Interviewer: The target is VapC, a bacterial ribonuclease, and the site is a mostly helical surface with adjoining loops.

The target sequence is: MSWLLDTNVLSEPHQRTPNRKVMDWLDAQPEAEMFVCAITLGELQSGAARLPEGPKRRRLLNWLNNDLRQRFAGRILPVDERVSLAWGNLLAANWRQPLPTVDSLIAATALAHGLTLATRNTQDMARTGASLFNPWEE

The starting nanobody is: EVQLVESGGGLVQTGDSLRLSCAASGSNLRNRSMAWFRQAPGKQRELVARVNSDGSIEYADFAKVRFTISRDTAKQTVYLQMSSLRPEDTAVYYCAVHKHLLNYWGQGTQVTVSS

Folding the sequences together gives this model.
Amino acid sequence: MSWLLDTNVLSEPHQRTPNRKVMDWLDAQPEAEMFVCAITLGELQSGAARLPEGPKRRRLLNWLNNDLRQRFAGRILPVDERVSLAWGNLLAANWRQPLPTVDSLIAATALAHGLTLATRNTQDMARTGASLFNPWEE
Amino acid sequence: EVQLVESGGGLVQTGDSLRLSCAASGSNLRNRSMAWFRQAPGKQRELVARVNSDGSIEYADFAKVRFTISRDTAKQTVYLQMSSLRPEDTAVYYCAVHKHLLNYWGQGTQVTVSS
Repeated sequence: MSWLLDTNVLSEPHQRTPNRKVMDWLDAQPEAEMFVCAITLGELQSGAARLPEGPKRRRLLNWLNNDLRQRFAGRILPVDERVSLAWGNLLAANWRQPLPTVDSLIAATALAHGLTLATRNTQDMARTGASLFNPWEE
Repeated sequence: EVQLVESGGGLVQTGDSLRLSCAASGSNLRNRSMAWFRQAPGKQRELVARVNSDGSIEYADFAKVRFTISRDTAKQTVYLQMSSLRPEDTAVYYCAVHKHLLNYWGQGTQVTVSS
């Protein structure tokens, strides 16, 4: 099974006391089956860049730019034509109750590539029609 | 818990060779990606070479010709054979294993290359 990893899944290993279910799930998955949306890199960059200058900020930016991006080379999915058309269909299906923009782009990426979105926030993604998996609960 | 112990560093002359070793211990390390990084004073840590979980190997451009990474999966050990060493190779060399979307690091071994 192939996974699109949301920001909260990618961030969990950096927590002081990471959730054991999530860490066990990450251990169980083949690395080649895990993908990251380019938008999610932006979210991670923003989260780290908002921290005060210091060791934690430098550590997270170094991890993002020198570990995660290198590791996922070839598995970072851009918002290209394919994803953008899927996103437009998703917006049209939800025009009366607009989806949050970032969430809808991530869901559109999962839909366009036939991936299951691994996220803690399955309720927020429910209207997207994407296949969802919450490693904190399952 | 993951533990990594690097060895094989030292002071050598330009043109010499060194072989670095990294012994890994801990649970669930079979088939994990392992790598060598280096950090020169005042610089950011940079990749030297990586052995991926599928056995494929990646080298930094500066390492492609002069360095060889290899792995003994039975001993959970990764090696870095360095040849034709230059003063700019002077750095602390770190071993890493990738698990939980993070690198786990050893303490590092100093390599110093004199003119």

How should I read the steps?

Designer: Every structure and binding effect is computed, not measured. Each step changes the template, meaning the best binder so far. Numbering runs sequentially along each chain, without an antibody scheme.

Interviewer: We begin with Arg32Ser/Ser33Val in CDR1. Arg32 makes a salt bridge and backbone hydrogen bond with target Asp27, and Ser33 hydrogen-bonds to target Arg71. Is the variant expected to keep, gain or lose binding?

Designer: Likely to lose it. No reliable pose emerges, perhaps because both polar attachments go at once.

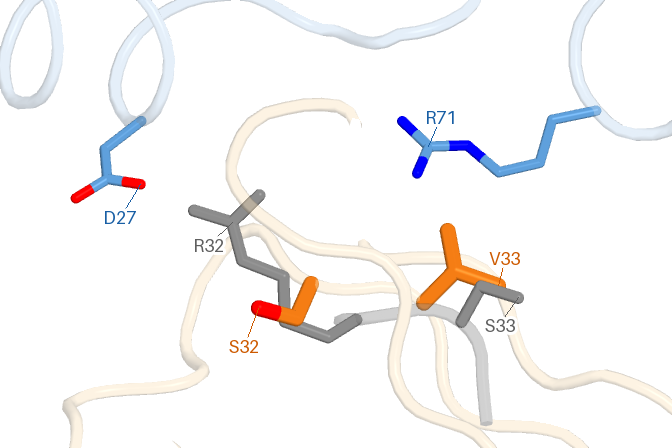
Arg32Ser/Ser33Val beside target Asp27 and Arg71, with old side chains gray, new ones orange and target residues blue. Only one of the repeated predictions is pictured each time, with dashes for its possible hydrogen bonds; some don't hold up in repeat predictions, and the text doesn't count them.

Interviewer: In CDR3, His100 touches target Met23 and Asp27, while Leu101 nestles among target Leu5, Leu10, Leu26, Met34 and Phe72. Is His100Leu/Leu101Gly favourable?

Designer: No, it is predicted to be strongly unfavourable, with no dependable placement. Glycine probably leaves that hydrophobic patch uncovered, though losing histidine's hydrogen bond to Asp27 may contribute.

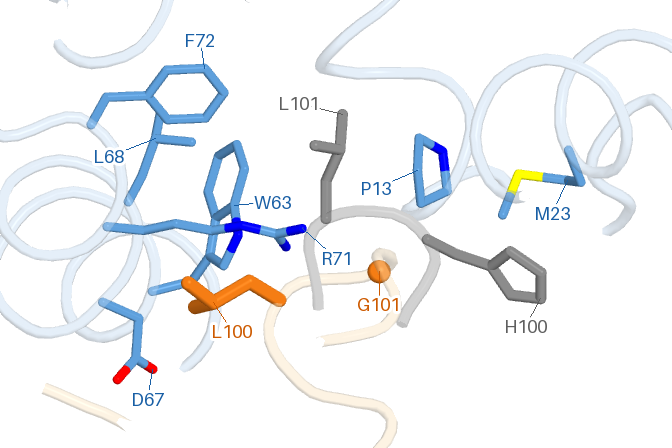
His100Leu/Leu101Gly near target Met23, Trp63 and Phe72.

Interviewer: Rate His100Gln/Leu101Gln, which replaces the same two contact residues.

Designer: Neutral, most likely, so the template stays. Gln100 still lies against target Met23 and Asp27. Gln101 touches target Leu26 and Phe72 and hydrogen-bonds to Glu31 and Arg71, which may offset its reduced hydrophobic contact.

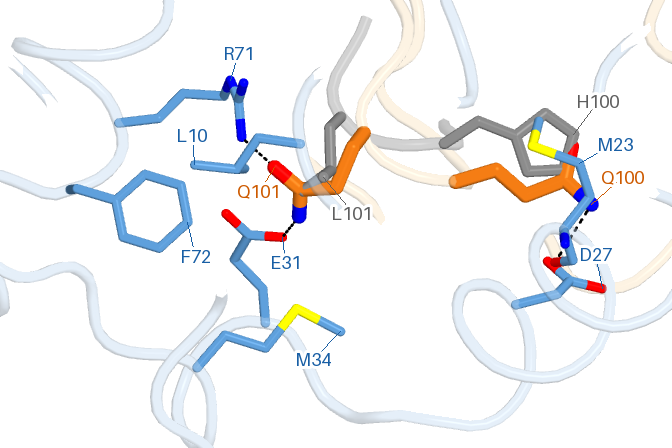
His100Gln/Leu101Gln near target Met23, Asp27, Glu31 and Phe72.

Interviewer: Also in CDR3, His98 rests on and hydrogen-bonds to target Arg71, and Asn103 bonds to target Asp67. Would His98Asn/Asn103Leu lose grip?

Designer: Yes, its predicted grip loosens, and its position is uncertain. Leucine's side chain cannot hydrogen-bond, which may matter, but the two effects are not separated.

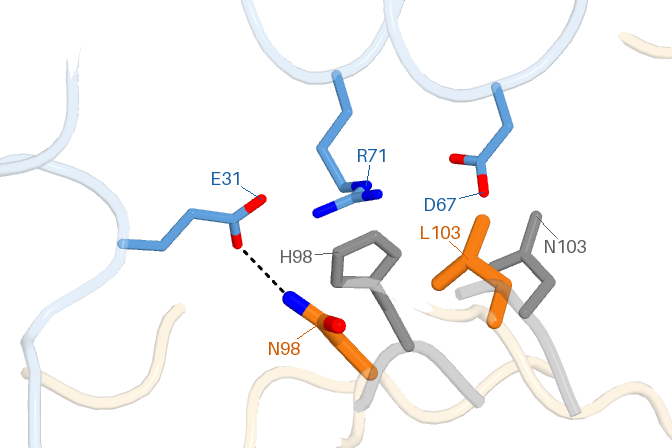
His98Asn/Asn103Leu with target Glu31, Asp67 and Arg71.

Interviewer: Ser33Gln replaces just the serine bonded to target Arg71. Should binding hold, rise or fall?

Designer: It is likely to fall, with no convincing pose. There may be little room here for a larger side chain.

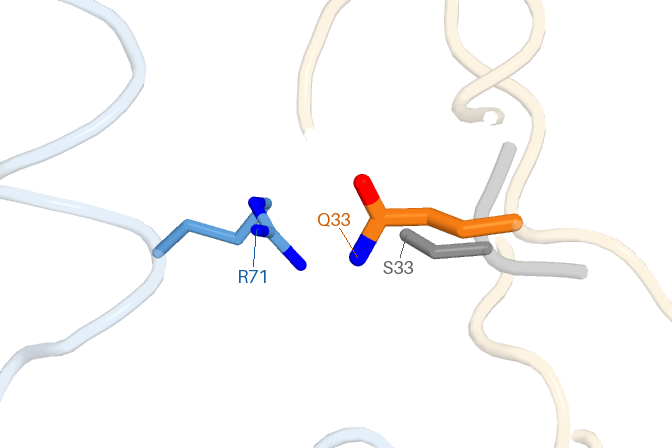
Ser33Gln beside target Arg71.

Interviewer: Arg50 in CDR2 sits near the like charge of target Arg71, and Leu101 covers the hydrophobic patch. Does Arg50Trp/Leu101Met favour binding?

Designer: No, it is computed to be unfavourable. Without a trustworthy pose, contacts cannot say which change is responsible.

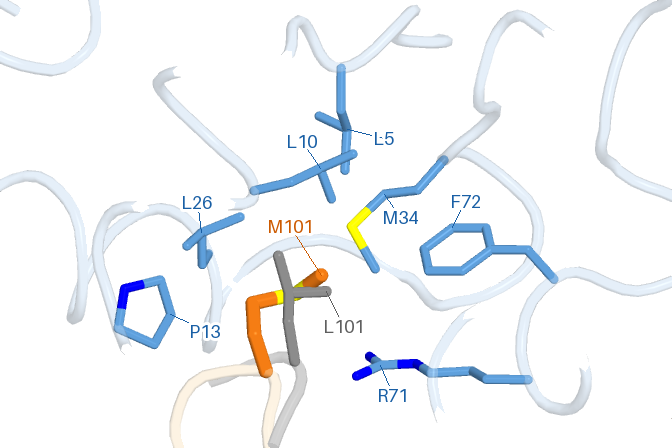
Leu101Met among target Leu5, Leu10, Leu26, Met34 and Phe72.

Interviewer: How would you rate Arg50Phe alone, replacing that charge near target Arg71?

Designer: Harmful, most likely, and the placement is again unresolved. Removing the repulsion is apparently not enough, and an aromatic ring may fit poorly here.

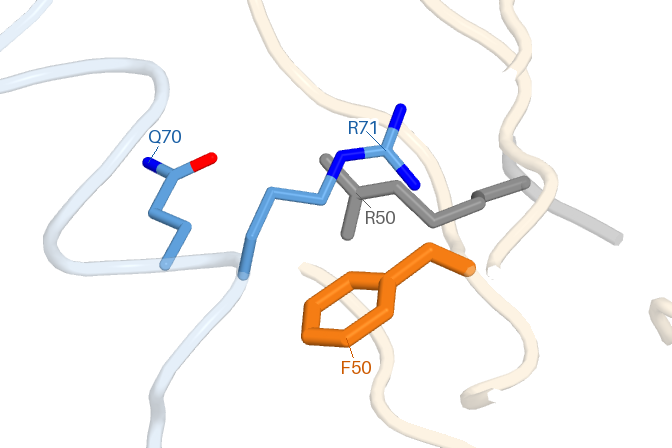
Arg50Phe beside target Gln70 and Arg71.

Interviewer: Asn52 in CDR2 only grazes target Arg71. Would Asn52Arg loosen the grip?

Designer: Yes, a looser grip is expected, with no clear binding arrangement. Another positive charge near Arg71 could be repelled.

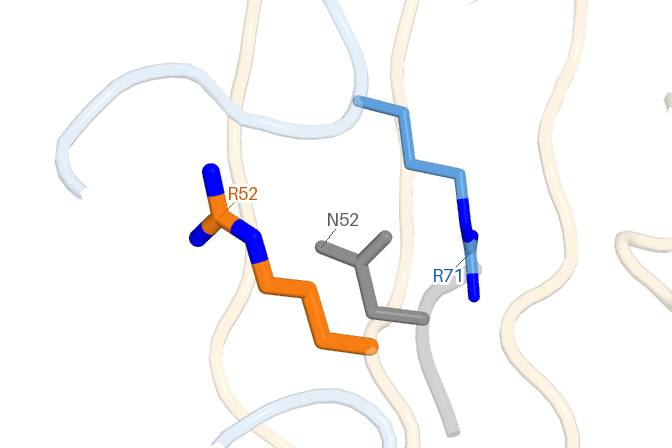
Asn52Arg beside target Arg71.

Interviewer: In CDR1, Asn28 brushes target Asp27, the salt-bridge partner of binder Arg32. Does Asn28Gly/Arg32His keep, gain or lose binding?

Designer: It is predicted to lose binding and finds no reliable pose. Both variants lacking Arg32 suffer, suggesting its bridge matters, though neither isolates it.

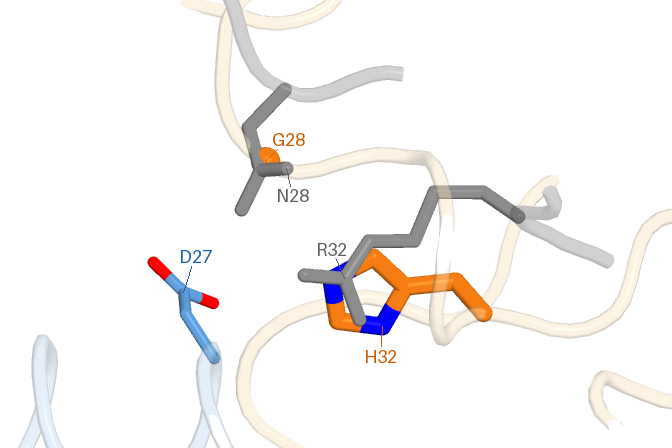
Asn28Gly/Arg32His beside target Asp27.

Interviewer: His98Gln/His100Arg replaces the histidines bonded to target Arg71 and Asp27, respectively. Is that favourable?

Designer: Yes, the prediction is favourable, and this becomes the template. The pose shifts: Arg100 lies along target Met23, Leu26 and Asp27, while Gln98 makes little contact. Binder Arg50 escapes its repulsion and bonds to the backbone of target Gln70, and target Arg71 bonds to binder Asn103 instead of Ser33. The gain may come from this whole rearrangement.

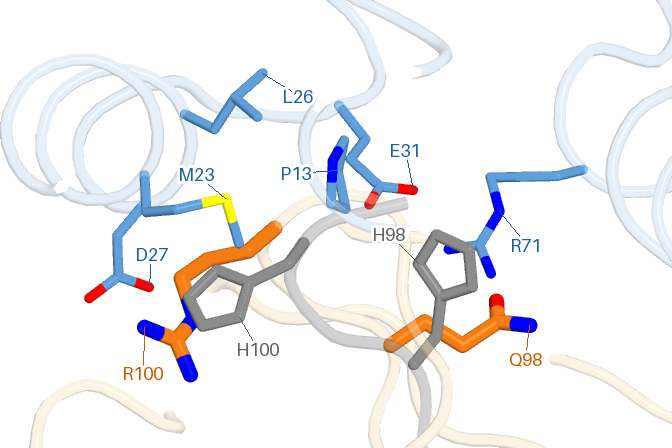
His98Gln/His100Arg with target Met23, Leu26, Asp27 and Arg71.

Interviewer: Asn31 in CDR1 has no lasting target contact. Rate Asn31Phe.

Designer: Harmful to binding, the prediction says. Phenylalanine finds no steady partner either, so contacts do not explain the loss.

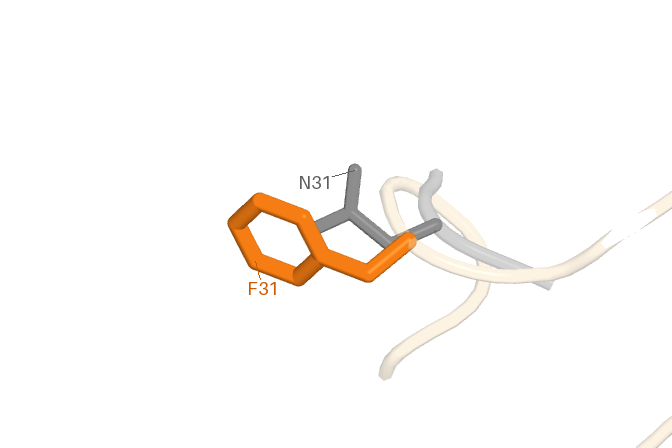
Asn31Phe, with no target residue close enough to draw.

Interviewer: Asn31Phe/Asp54Asn also replaces a CDR2 aspartate that skims target Ala32. Would this pair lose grip?

Designer: Yes, its modelled grip loosens. Phe31 now meets target Pro30, and Asn54 still only skims Ala32. Binder Asn103 loses its bond to target Arg71, possibly outweighing the added packing.

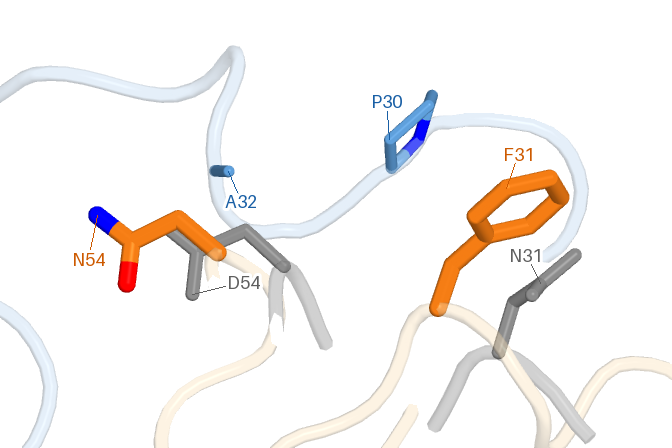
Asn31Phe/Asp54Asn near target Pro30 and Ala32.

Interviewer: Arg50 bonds to the backbone of target Gln70, and Asp54 hardly reaches target Ala32. Should Arg50Lys/Asp54Asn keep, gain or lose binding?

Designer: It is expected to gain, and both changes enter the template. Lys50 bonds to the backbone of target Arg71, despite the nearby positive charge of target Arg75, and Asn54 settles against Ala32. The shorter lysine may suit this stretch of backbone, but this step cannot divide the credit.

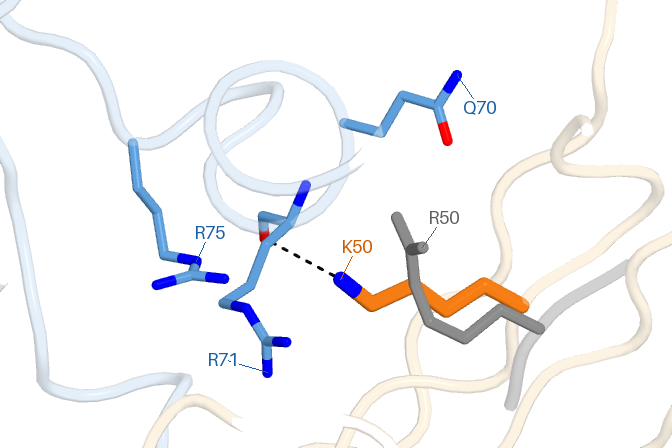
Arg50Lys with target Gln70, Arg71 and Arg75.

Interviewer: Gln98 lightly touches target Glu31 and Arg71, and Asn103 bonds to that arginine. Is Gln98His/Asn103Thr a favourable change?

Designer: No, it is predicted to be very unfavourable. His98 presses against target Arg71 and Thr103 bonds to target Asp67, but binder Lys50 and Asn54 lose their contacts. The CDR3 gains seem to come at CDR2's expense.

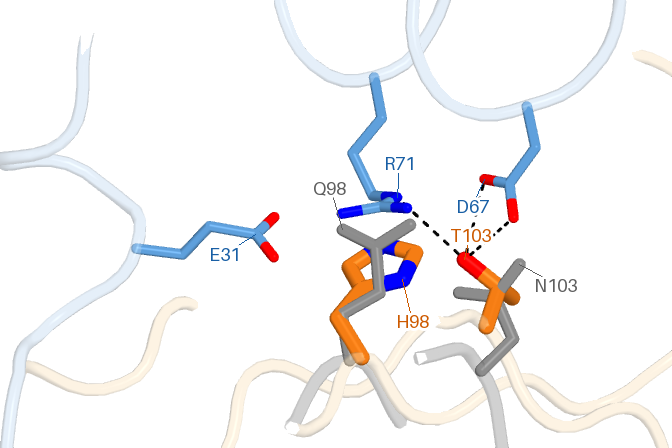
Gln98His/Asn103Thr with target Glu31, Asp67 and Arg71.

Interviewer: In this template, Asn31 just reaches target Pro30. How does Asn31Leu rate?

Designer: Beneficial, most likely, and it joins the template. Leu31 rests against target Ala28 and Pro30, although binder Asn54 loses its packing. Leucine's shape may suit this small nonpolar surface, since hydrophobicity alone does not help with phenylalanine.

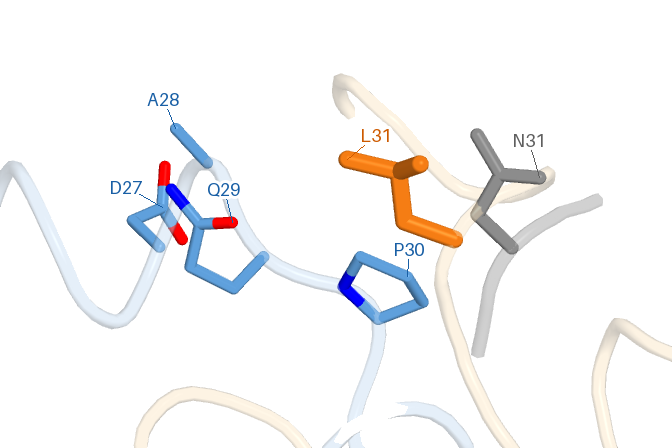
Asn31Leu beside target Ala28 and Pro30.

Interviewer: Lys50 holds the backbone of target Arg71, and Ser53 in CDR2 grazes target Pro30 and Ala32. Would Lys50Arg/Ser53Gly lose grip?

Designer: Yes, its predicted grip loosens greatly. Arg50 bonds to the backbones of target Gln70 and Arg71, yet Gly53 has no steady contact and binder Leu31 leaves Pro30. Extra hydrogen bonds apparently do not ensure a better fit.

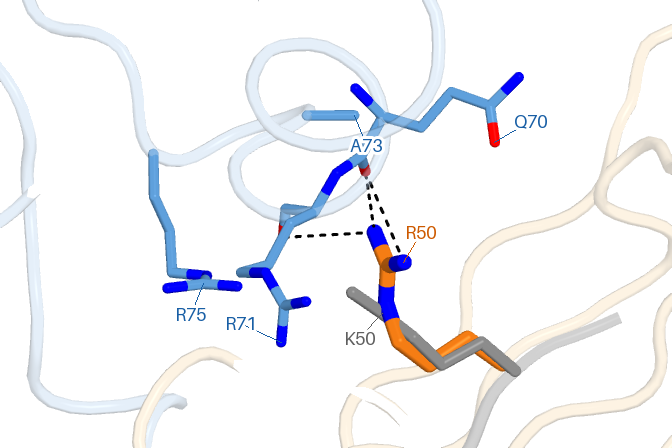
Lys50Arg with target Gln70, Arg71, Ala73 and Arg75.

Interviewer: Leu31Phe/Ser53Gly replaces that same serine and the leucine on target Ala28 and Pro30. Is binding kept, gained or lost?

Designer: A loss is expected. Phe31 keeps Pro30 but not Ala28, and Gly53 again lacks a partner. The ring may fit less well, or glycine may make CDR2 too flexible.

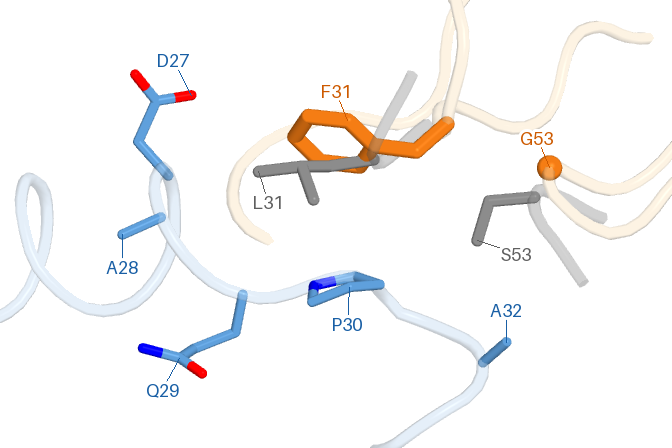
Leu31Phe/Ser53Gly near target Ala28, Pro30 and Ala32.

Interviewer: Is Lys50Arg favourable by itself, replacing the lysine bonded to the backbone of target Arg71?

Designer: No, it is computed to be strongly unfavourable. Arg50 moves to target Gln70, and binder Leu101 loses its packing and backbone bond with target Glu31. Despite new CDR3 contacts elsewhere, the bulkier arginine may disturb how that loop sits. This suggests lysine matters in the earlier paired gain.

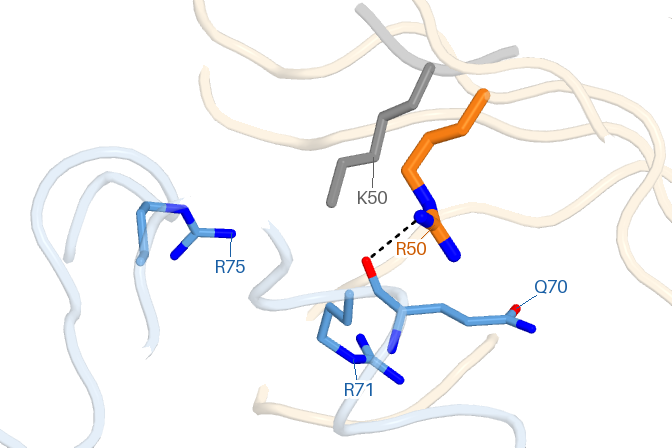
Lys50Arg beside target Gln70, Arg71 and Arg75.

Interviewer: Which design is best overall?

Designer: The one carrying Asn31Leu/Arg50Lys/Asp54Asn/His98Gln/His100Arg. It is predicted to bind far better than the start, with moderate confidence in its interface.

Its sequence is: EVQLVESGGGLVQTGDSLRLSCAASGSNLRLRSMAWFRQAPGKQRELVAKVNSNGSIEYADFAKVRFTISRDTAKQTVYLQMSSLRPEDTAVYYCAVQKRLLNYWGQGTQVTVSS

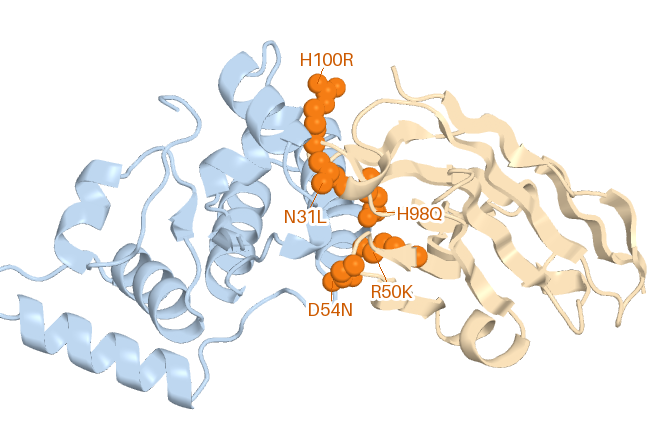
The final complex, with the target pale blue, the binder pale orange and side chains that differ from the start as orange spheres.

Interviewer: What does this target want from a binder?

Designer: The predictions favour a covered hydrophobic patch with polar attachments around it. Binder Leu101 covers target Leu5, Leu10, Leu26 and Phe72, though glutamine is tolerated there in one pairing. Alongside, the long side chain of binder Arg100 lies on target Met23, Leu26 and Asp27. That aspartate takes salt bridges from the binder's positive Arg32 and Lys99, while target Arg71 hydrogen-bonds with binder Lys50, Asn103 and the CDR3 backbone.

The clearest preferences, supported by single changes, are lysine at binder position 50 and leucine at 31. The predictions discourage aromatic rings at either, a return to arginine at 50, a larger residue at 33 and arginine at 52. Paired changes also caution, less directly, against glycine at 53 or 101 and against replacing binder Arg32 or Asn103.